The target is the small subunit of exodeoxyribonuclease 7, or possibly one domain of it. The site spans a helical surface and the N-terminal tail, and the binder was an antibody Fv. None of these binders was made or assayed, and all structures and outcomes are computed.

Target sequence: MEAKLTYEEAIKKLEDIIGELEKGDLSLDKSIDLYAQGIHFVKVCKDHLEKAEGKIKILVEDEEIDFNLWSREE

Starting binder: VH: QVQLVQSGGGLVKPGGSLRLSCAASGFLFRIFYMSWIRQAPGKGLEWVSDISDNGGSTEYADFVKGRLTISRDNVKNSMYLHMNSLRVEDTAVYYCARDTQELDVWGQGTLVTVSA VL: EIVMTQSPGTLSLSPGETATLSCRASQMIDSRGLAWYQQRRGQAPRLLIYGASNRATDTPDRFRGSGSGTDFILTISRLEPEDFAVYYCQYYYDDTLTFGQGTKLEIK

Predicted structure:
Amino acid sequence: MEAKLTYEEAIKKLEDIIGELEKGDLSLDKSIDLYAQGIHFVKVCKDHLEKAEGKIKILVEDEEIDFNLWSREE
Amino acid sequence: QVQLVQSGGGLVKPGGSLRLSCAASGFLFRIFYMSWIRQAPGKGLEWVSDISDNGGSTEYADFVKGRLTISRDNVKNSMYLHMNSLRVEDTAVYYCARDTQELDVWGQGTLVTVSA
Amino acid sequence: EIVMTQSPGTLSLSPGETATLSCRASQMIDSRGLAWYQQRRGQAPRLLIYGASNRATDTPDRFRGSGSGTDFILTISRLEPEDFAVYYCQYYYDDTLTFGQGTKLEIK
């Protein structure tokens, strides 16, 4: 599965959203939409971190005997 | 209110051209990918194209490559589909949508009819 | 290429009943990329379910998504008149979006 956004792109979007919310001049409805969008980009970031964590676990686990088999199953 | 409003459809002869427009309001347009989806009369949904938030990356379905071009203007909060060399099988309602991997906001749809 | 196949093509039920709609992927997929859409007659589609099981904003709790791997289910309990519509599943893969062919839910 490929992600549409990179981790860095999703973080930048979160920063943009936080900046808009911090200004404090939005209507309640616009603030709620921005918050919902922020939750979505947090999900994107979490997906990337989970993928990276899986790679790190494979690299550091001495008990995983067949990295080649796991890689081929991707 | 979060909204996508479409315009620019109509009747055109095969080989002709059209430009579809999609105007966004009520959300931070510049941070979202946008997509075009079409639906031929009585048929299912078919993805056409998407464009990244800054316009630097575009993707197209195989059936439309070379004939359709997606673009966006983040100052005007608008996205466009430039349609050339149109064929009868391109007849459909065209939807724009806000794209975050799933399509969470949709325009009302614009009918394009390609007929001799 | 991943093909999303929906069944049945048409499902005829009465209000108050429970609908079960199937979406099958041609290979194992990540359920976090699986979405369901509703399209009422004469309207644009709307997002109902994302990540296979998460209800989108304003989706009633009678809509429930489930499944993993290759088999995904949308369950609609206590059908209301406005639920009689066409339903599409969708998956994002390899820079493209793929829709199933749709299931029409109609009044018996």

Binder residues are marked HC (heavy chain) or LC (light chain), and unmarked residues are the target's. Numbering runs sequentially along each chain, not by an antibody scheme. The starting binder served as the initial lead.

With HC Asp99→Gln + LC Asp30→Leu, predicted association with the target deteriorated. HC Asp99, in CDR-H3, had formed a salt bridge with Lys4, while LC Asp30, in CDR-L1, had rested against Met1. Two negative charges went at once and the variant had no reliable pose, so neither change could be blamed alone.

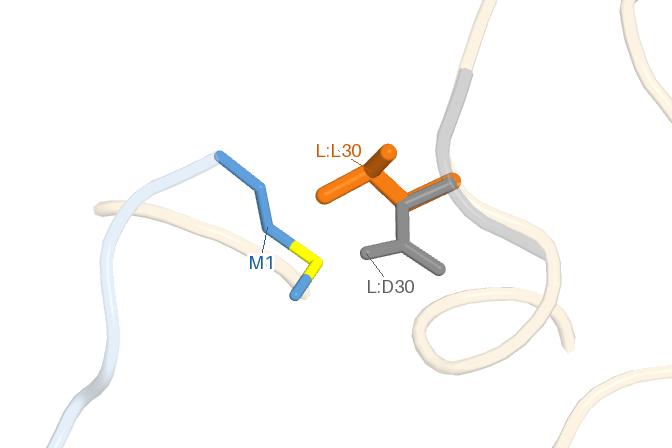
LC Asp30→Leu near Met1, overlaid on the earlier pose, with the old side chain gray, the new one orange and target residues blue. Only one of the repeated predictions is pictured each time, with dashes for its possible hydrogen bonds; the text goes by what most predictions agree on, which may be fewer bonds.

The computed verdict on HC Asp99→Asn was essentially unchanged binding. The neutral amide made no steady contact, and Lys4 lost its salt bridges to both HC Asp99 and HC Asp50. New contacts from HC Gln1 to Asp29 and LC Ile2 to Met1 may have compensated. The change was not kept.

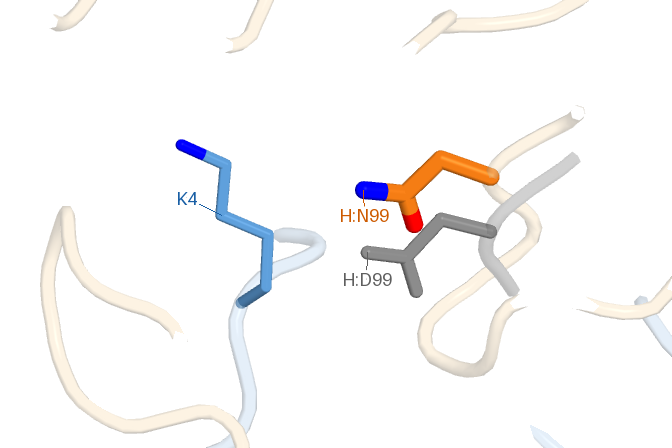
HC Asp99→Asn beside Lys4.

HC Leu103→Tyr + LC Arg32→Tyr raised predicted affinity greatly, and this variant became the current lead. LC Tyr32 packed against Asp47, replacing the arginine's salt bridges to Asp47 and Glu50. HC Tyr103 only grazed Lys4, but elsewhere in CDR-H3, HC Thr100 gained packing on Phe41 and HC Gln101 a backbone hydrogen bond to Lys4. The loop may have seated better, though neither change was tried alone.

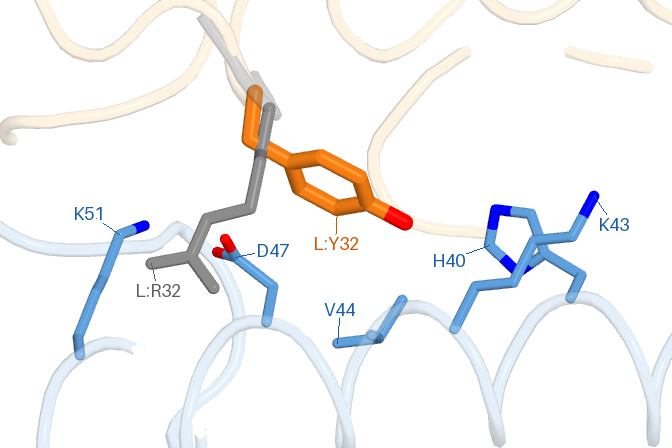
LC Arg32→Tyr among His40, Lys43, Val44, Asp47 and Lys51, with the old binder overlaid on the new pose.

LC Tyr32→Ser, placed in the current lead, shifted modelled binding unfavorably. Serine still touched Asp47, but HC Gln101 lost its hold on Lys4, and LC Asp94 its backbone hydrogen bond with Glu2. The larger ring probably helped steady the neighboring loops against the tail.

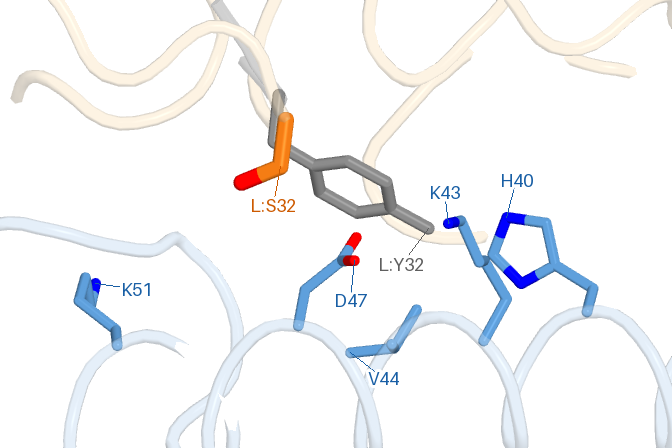
LC Tyr32→Ser with His40, Lys43, Val44, Asp47 and Lys51.

The HC Phe32→Gly + LC Asp94→Gly variant was predicted to bind far worse. HC Phe32, in CDR-H1, had packed on Gln37, and LC Asp94, in CDR-L3, had touched Met1 and hydrogen-bonded to the Glu2 backbone. The glycines hardly reached the target, and the pose moved. Lost side chains or looser loops at either position could have been responsible.

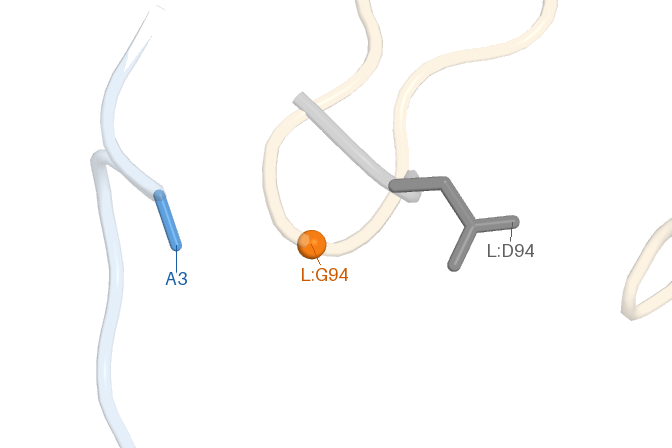
LC Asp94→Gly near Ala3, with the old binder overlaid on the new pose.

The computed call for HC Asp104→His + LC Met28→Glu was a large loss. HC Asp104, at the end of CDR-H3, had hydrogen-bonded to Gln37, whereas LC Met28 had only brushed Met1. No dependable pose emerged. Losing that hydrogen bond was a plausible cause, but the added LC charge could not be excluded.

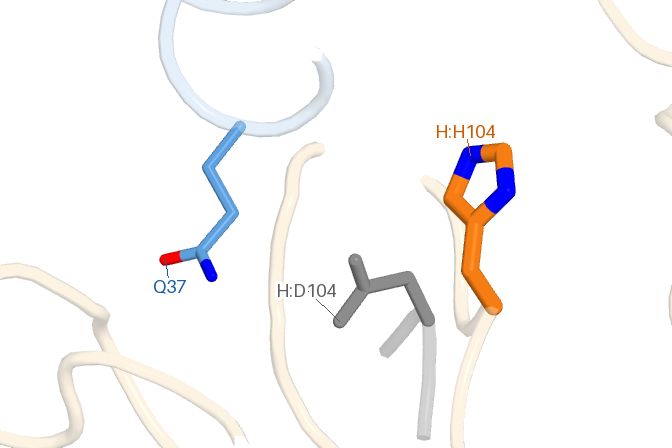
HC Asp104→His beside Gln37.

With HC Ile31→Tyr, modelled association deteriorated sharply, and the binder could not be placed with confidence. This CDR-H1 residue had made a backbone hydrogen bond to Lys13, which tyrosine could in principle also make. The contacts therefore left the result unexplained, although the ring may have fitted poorly.

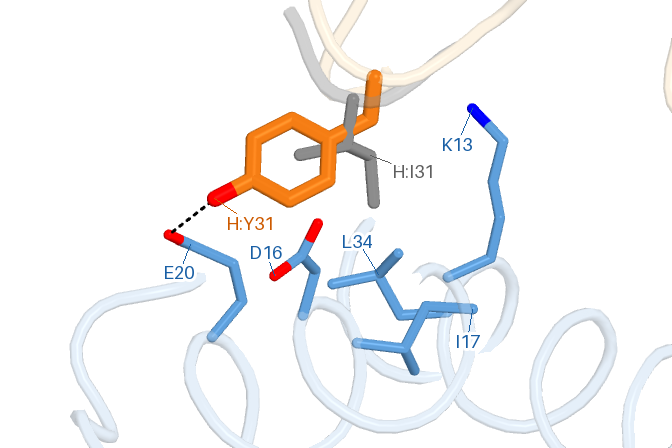
HC Ile31→Tyr with Lys13, Asp16, Ile17, Glu20 and Leu34.

The predicted verdict on HC Arg98→Phe was greatly reduced binding. At the base of CDR-H3, the arginine had formed a salt bridge with Asp33 and packed on Gln37. Phenylalanine cannot pair with a carboxylate, and the absence of a credible pose suggested that the arginine was an anchor.

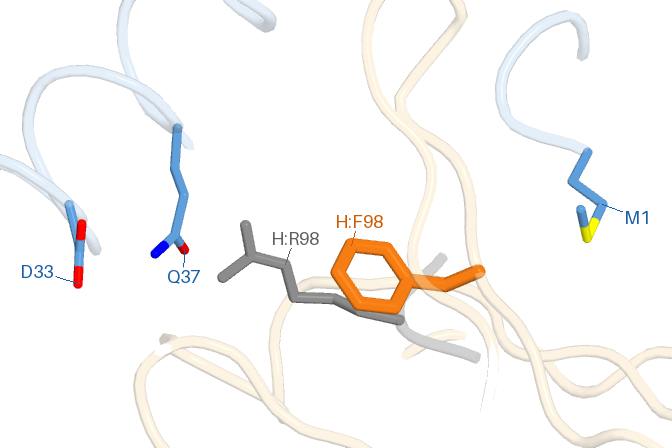
HC Arg98→Phe with Met1, Asp33 and Gln37.

HC Thr100→Val raised predicted affinity and was carried into the current lead. Threonine had packed on Phe41, while valine packed on both His40 and Phe41, and HC Gln1 gained a backbone hydrogen bond to Asp29. Exchanging a hydroxyl for a methyl preserved the branched shape and probably suited the two rings better.

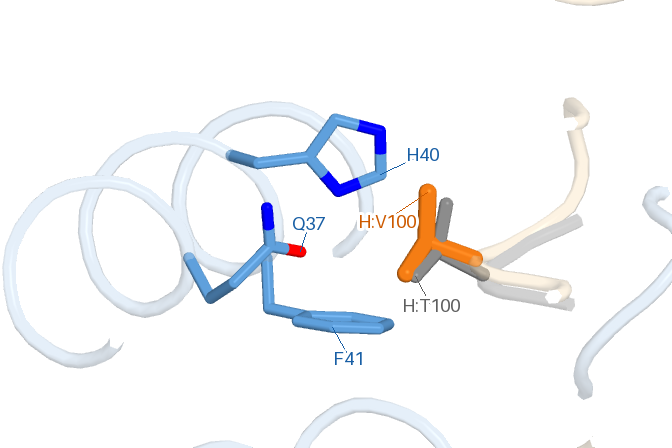
HC Thr100→Val with Gln37, His40 and Phe41.

LC Tyr32→His moved computed binding in an unfavorable direction. Histidine kept the packing on Asp47 and added a hydrogen bond to it, but tyrosine's bond to Glu50 disappeared, as did that between HC Gln1 and Asp29. Together with the serine result, this suggested that tyrosine's size and reach mattered here.

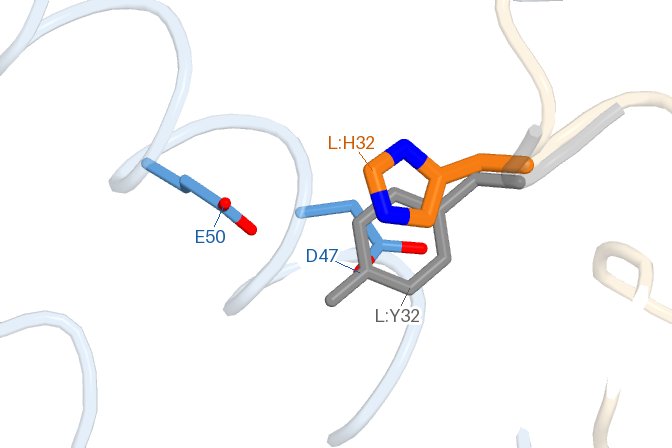
LC Tyr32→His with Asp47 and Glu50.

The LC Tyr50→Trp variant was predicted to bind better and took over as the current lead. The framework tyrosine had packed on His40 and hydrogen-bonded to Lys43, whereas tryptophan lay across His40, Lys43 and Val44. LC Tyr32 also gained packing on Lys43 and Val44 and a bond to the Lys43 backbone. Broader coverage of the helix apparently outweighed the lost hydrogen bonds, including those to Glu50 and Asp29.

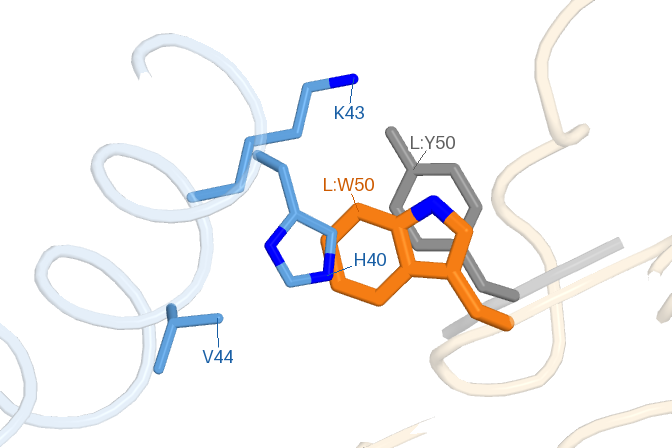
LC Tyr50→Trp with His40, Lys43 and Val44.

The modelled call for HC Phe32→Trp + LC Leu97→Ile was a large loss. Phenylalanine had packed on Leu34 and Gln37. Tryptophan hydrogen-bonded to Gln37 and reached His40 and Phe41, but the pose shifted and the salt bridge from HC Arg98 to Asp33 broke. The CDR-L3 change gave up only a faint touch on Lys4. The bulkier ring may have displaced the binder, though its effect was not isolated.

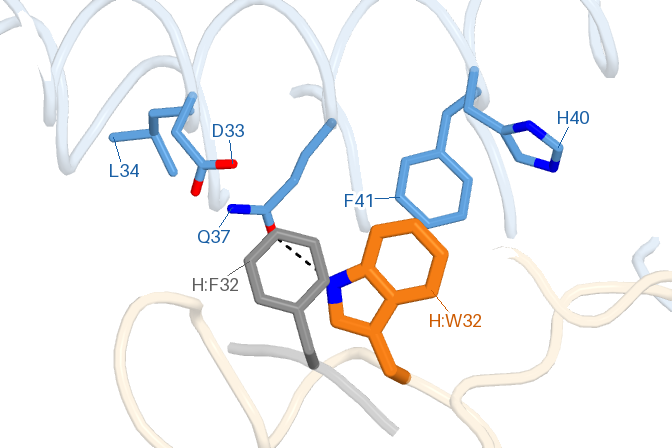
HC Phe32→Trp with Asp33, Leu34, Gln37, His40 and Phe41.

With HC Glu102→Ile, predicted association fell steeply. Glutamate had packed on His40 and hydrogen-bonded to it, while isoleucine scarcely reached it. HC Val100 gained a backbone bond to His40, but HC Asp99 and HC Gln101 lost contacts with Lys4. The glutamate seemed to help position the whole of CDR-H3.

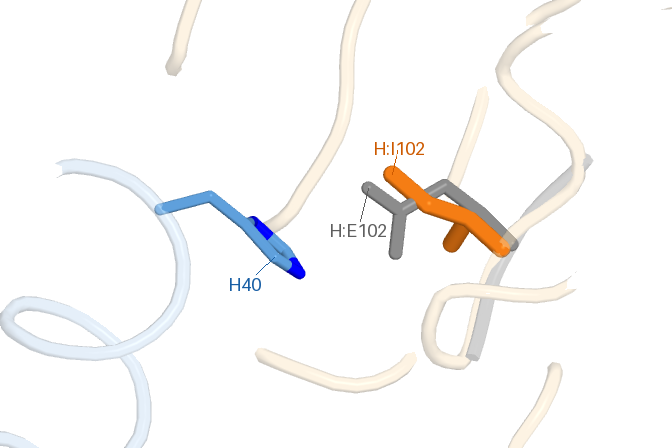
HC Glu102→Ile beside His40.

The computed verdict on HC Gln101→Phe + HC Glu102→Tyr was much weaker binding. HC Phe101 retained packing on Lys4, Leu5 and Val44, and HC Tyr102 on His40, but the original hydrogen bonds to Lys4, Leu5 and His40 vanished. So did the HC Asp99 salt bridge. Packing alone apparently could not replace these polar contacts, although the two changes were not separated.

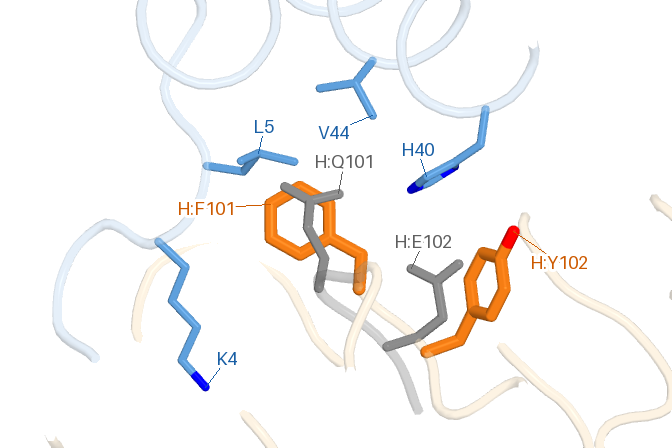
HC Gln101→Phe + HC Glu102→Tyr with Lys4, Leu5, His40 and Val44.

HC Ile31→Asp lowered predicted affinity drastically and left no trustworthy pose. Again, the isoleucine's backbone bond to Lys13 did not explain the sensitivity. Since both a large aromatic and a small acid fared badly, the position may need a compact, nonpolar side chain.

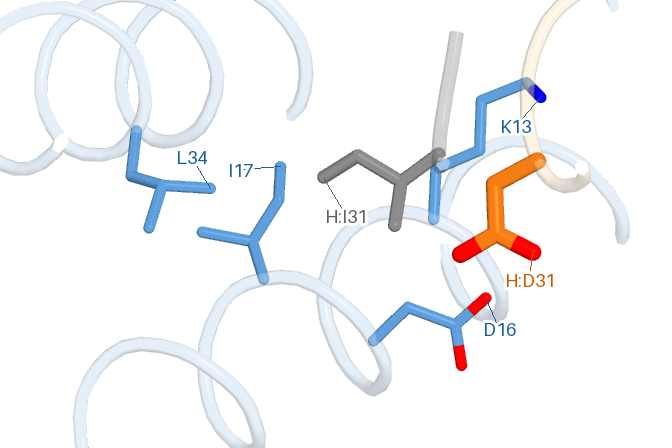
HC Ile31→Asp with Lys13, Asp16, Ile17 and Leu34.

HC Arg30→Lys + HC Asp53→Phe shifted modelled binding very unfavorably, with no convincing pose. HC Arg30, in CDR-H1, had formed a salt bridge with Glu20, and HC Asp53, in CDR-H2, another with Lys13, despite nearby like charges at Lys23 and Asp16, respectively. Lysine kept its position's charge while phenylalanine did not, making the latter the likelier, though unproven, cause.

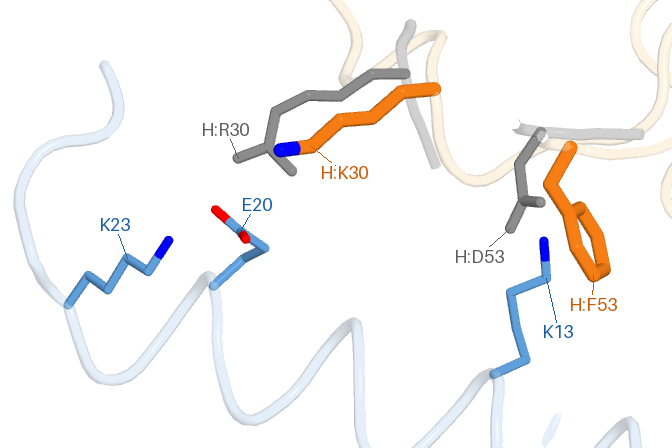
HC Arg30→Lys + HC Asp53→Phe with Lys13, Glu20 and Lys23.

The best design overall carried HC Thr100→Val + HC Leu103→Tyr + LC Arg32→Tyr + LC Tyr50→Trp. It was predicted to bind far better than the start, with a confidently modelled interface.

Final binder: VH: QVQLVQSGGGLVKPGGSLRLSCAASGFLFRIFYMSWIRQAPGKGLEWVSDISDNGGSTEYADFVKGRLTISRDNVKNSMYLHMNSLRVEDTAVYYCARDVQEYDVWGQGTLVTVSA VL: EIVMTQSPGTLSLSPGETATLSCRASQMIDSYGLAWYQQRRGQAPRLLIWGASNRATDTPDRFRGSGSGTDFILTISRLEPEDFAVYYCQYYYDDTLTFGQGTKLEIK

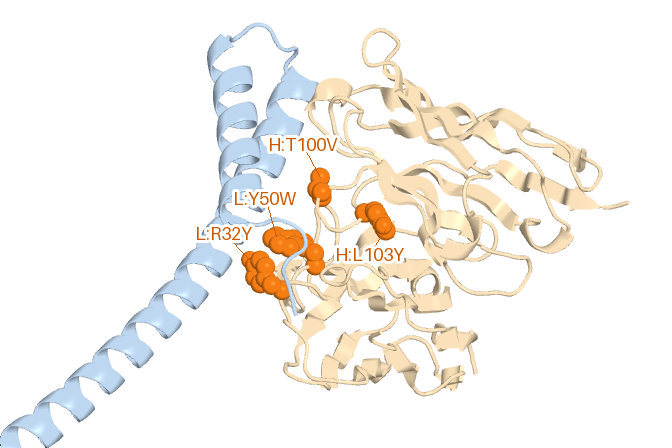
The final complex, with the target pale blue, the binder pale orange and side chains that differ from the start as orange spheres.

The predictions favored nonpolar and aromatic coverage of the helix from His40 to Asp47: valine at HC 100, tryptophan at LC 50 and tyrosine at LC 32. Around that patch they favored keeping HC Arg98 opposite Asp33, HC Glu102 on His40, and isoleucine at HC 31.

Several other residues looked worth preserving, though they were changed only in pairs. HC Gln101 hydrogen-bonded to the tail, HC Phe32 and HC Asp104 met Gln37, and HC Arg30 and HC Asp53 paired with Glu20 and Lys13. HC Tyr103 shared in the large gain despite little direct contact. The charge at HC 99 seemed dispensable, at least in the starting binder.

The predictions argued against smaller side chains at LC 32, tyrosine or aspartate at HC 31, and trading the charged or hydrogen-bonding anchors of CDR-H3 for hydrophobic bulk. Extra packing was favored where it left those anchors in place.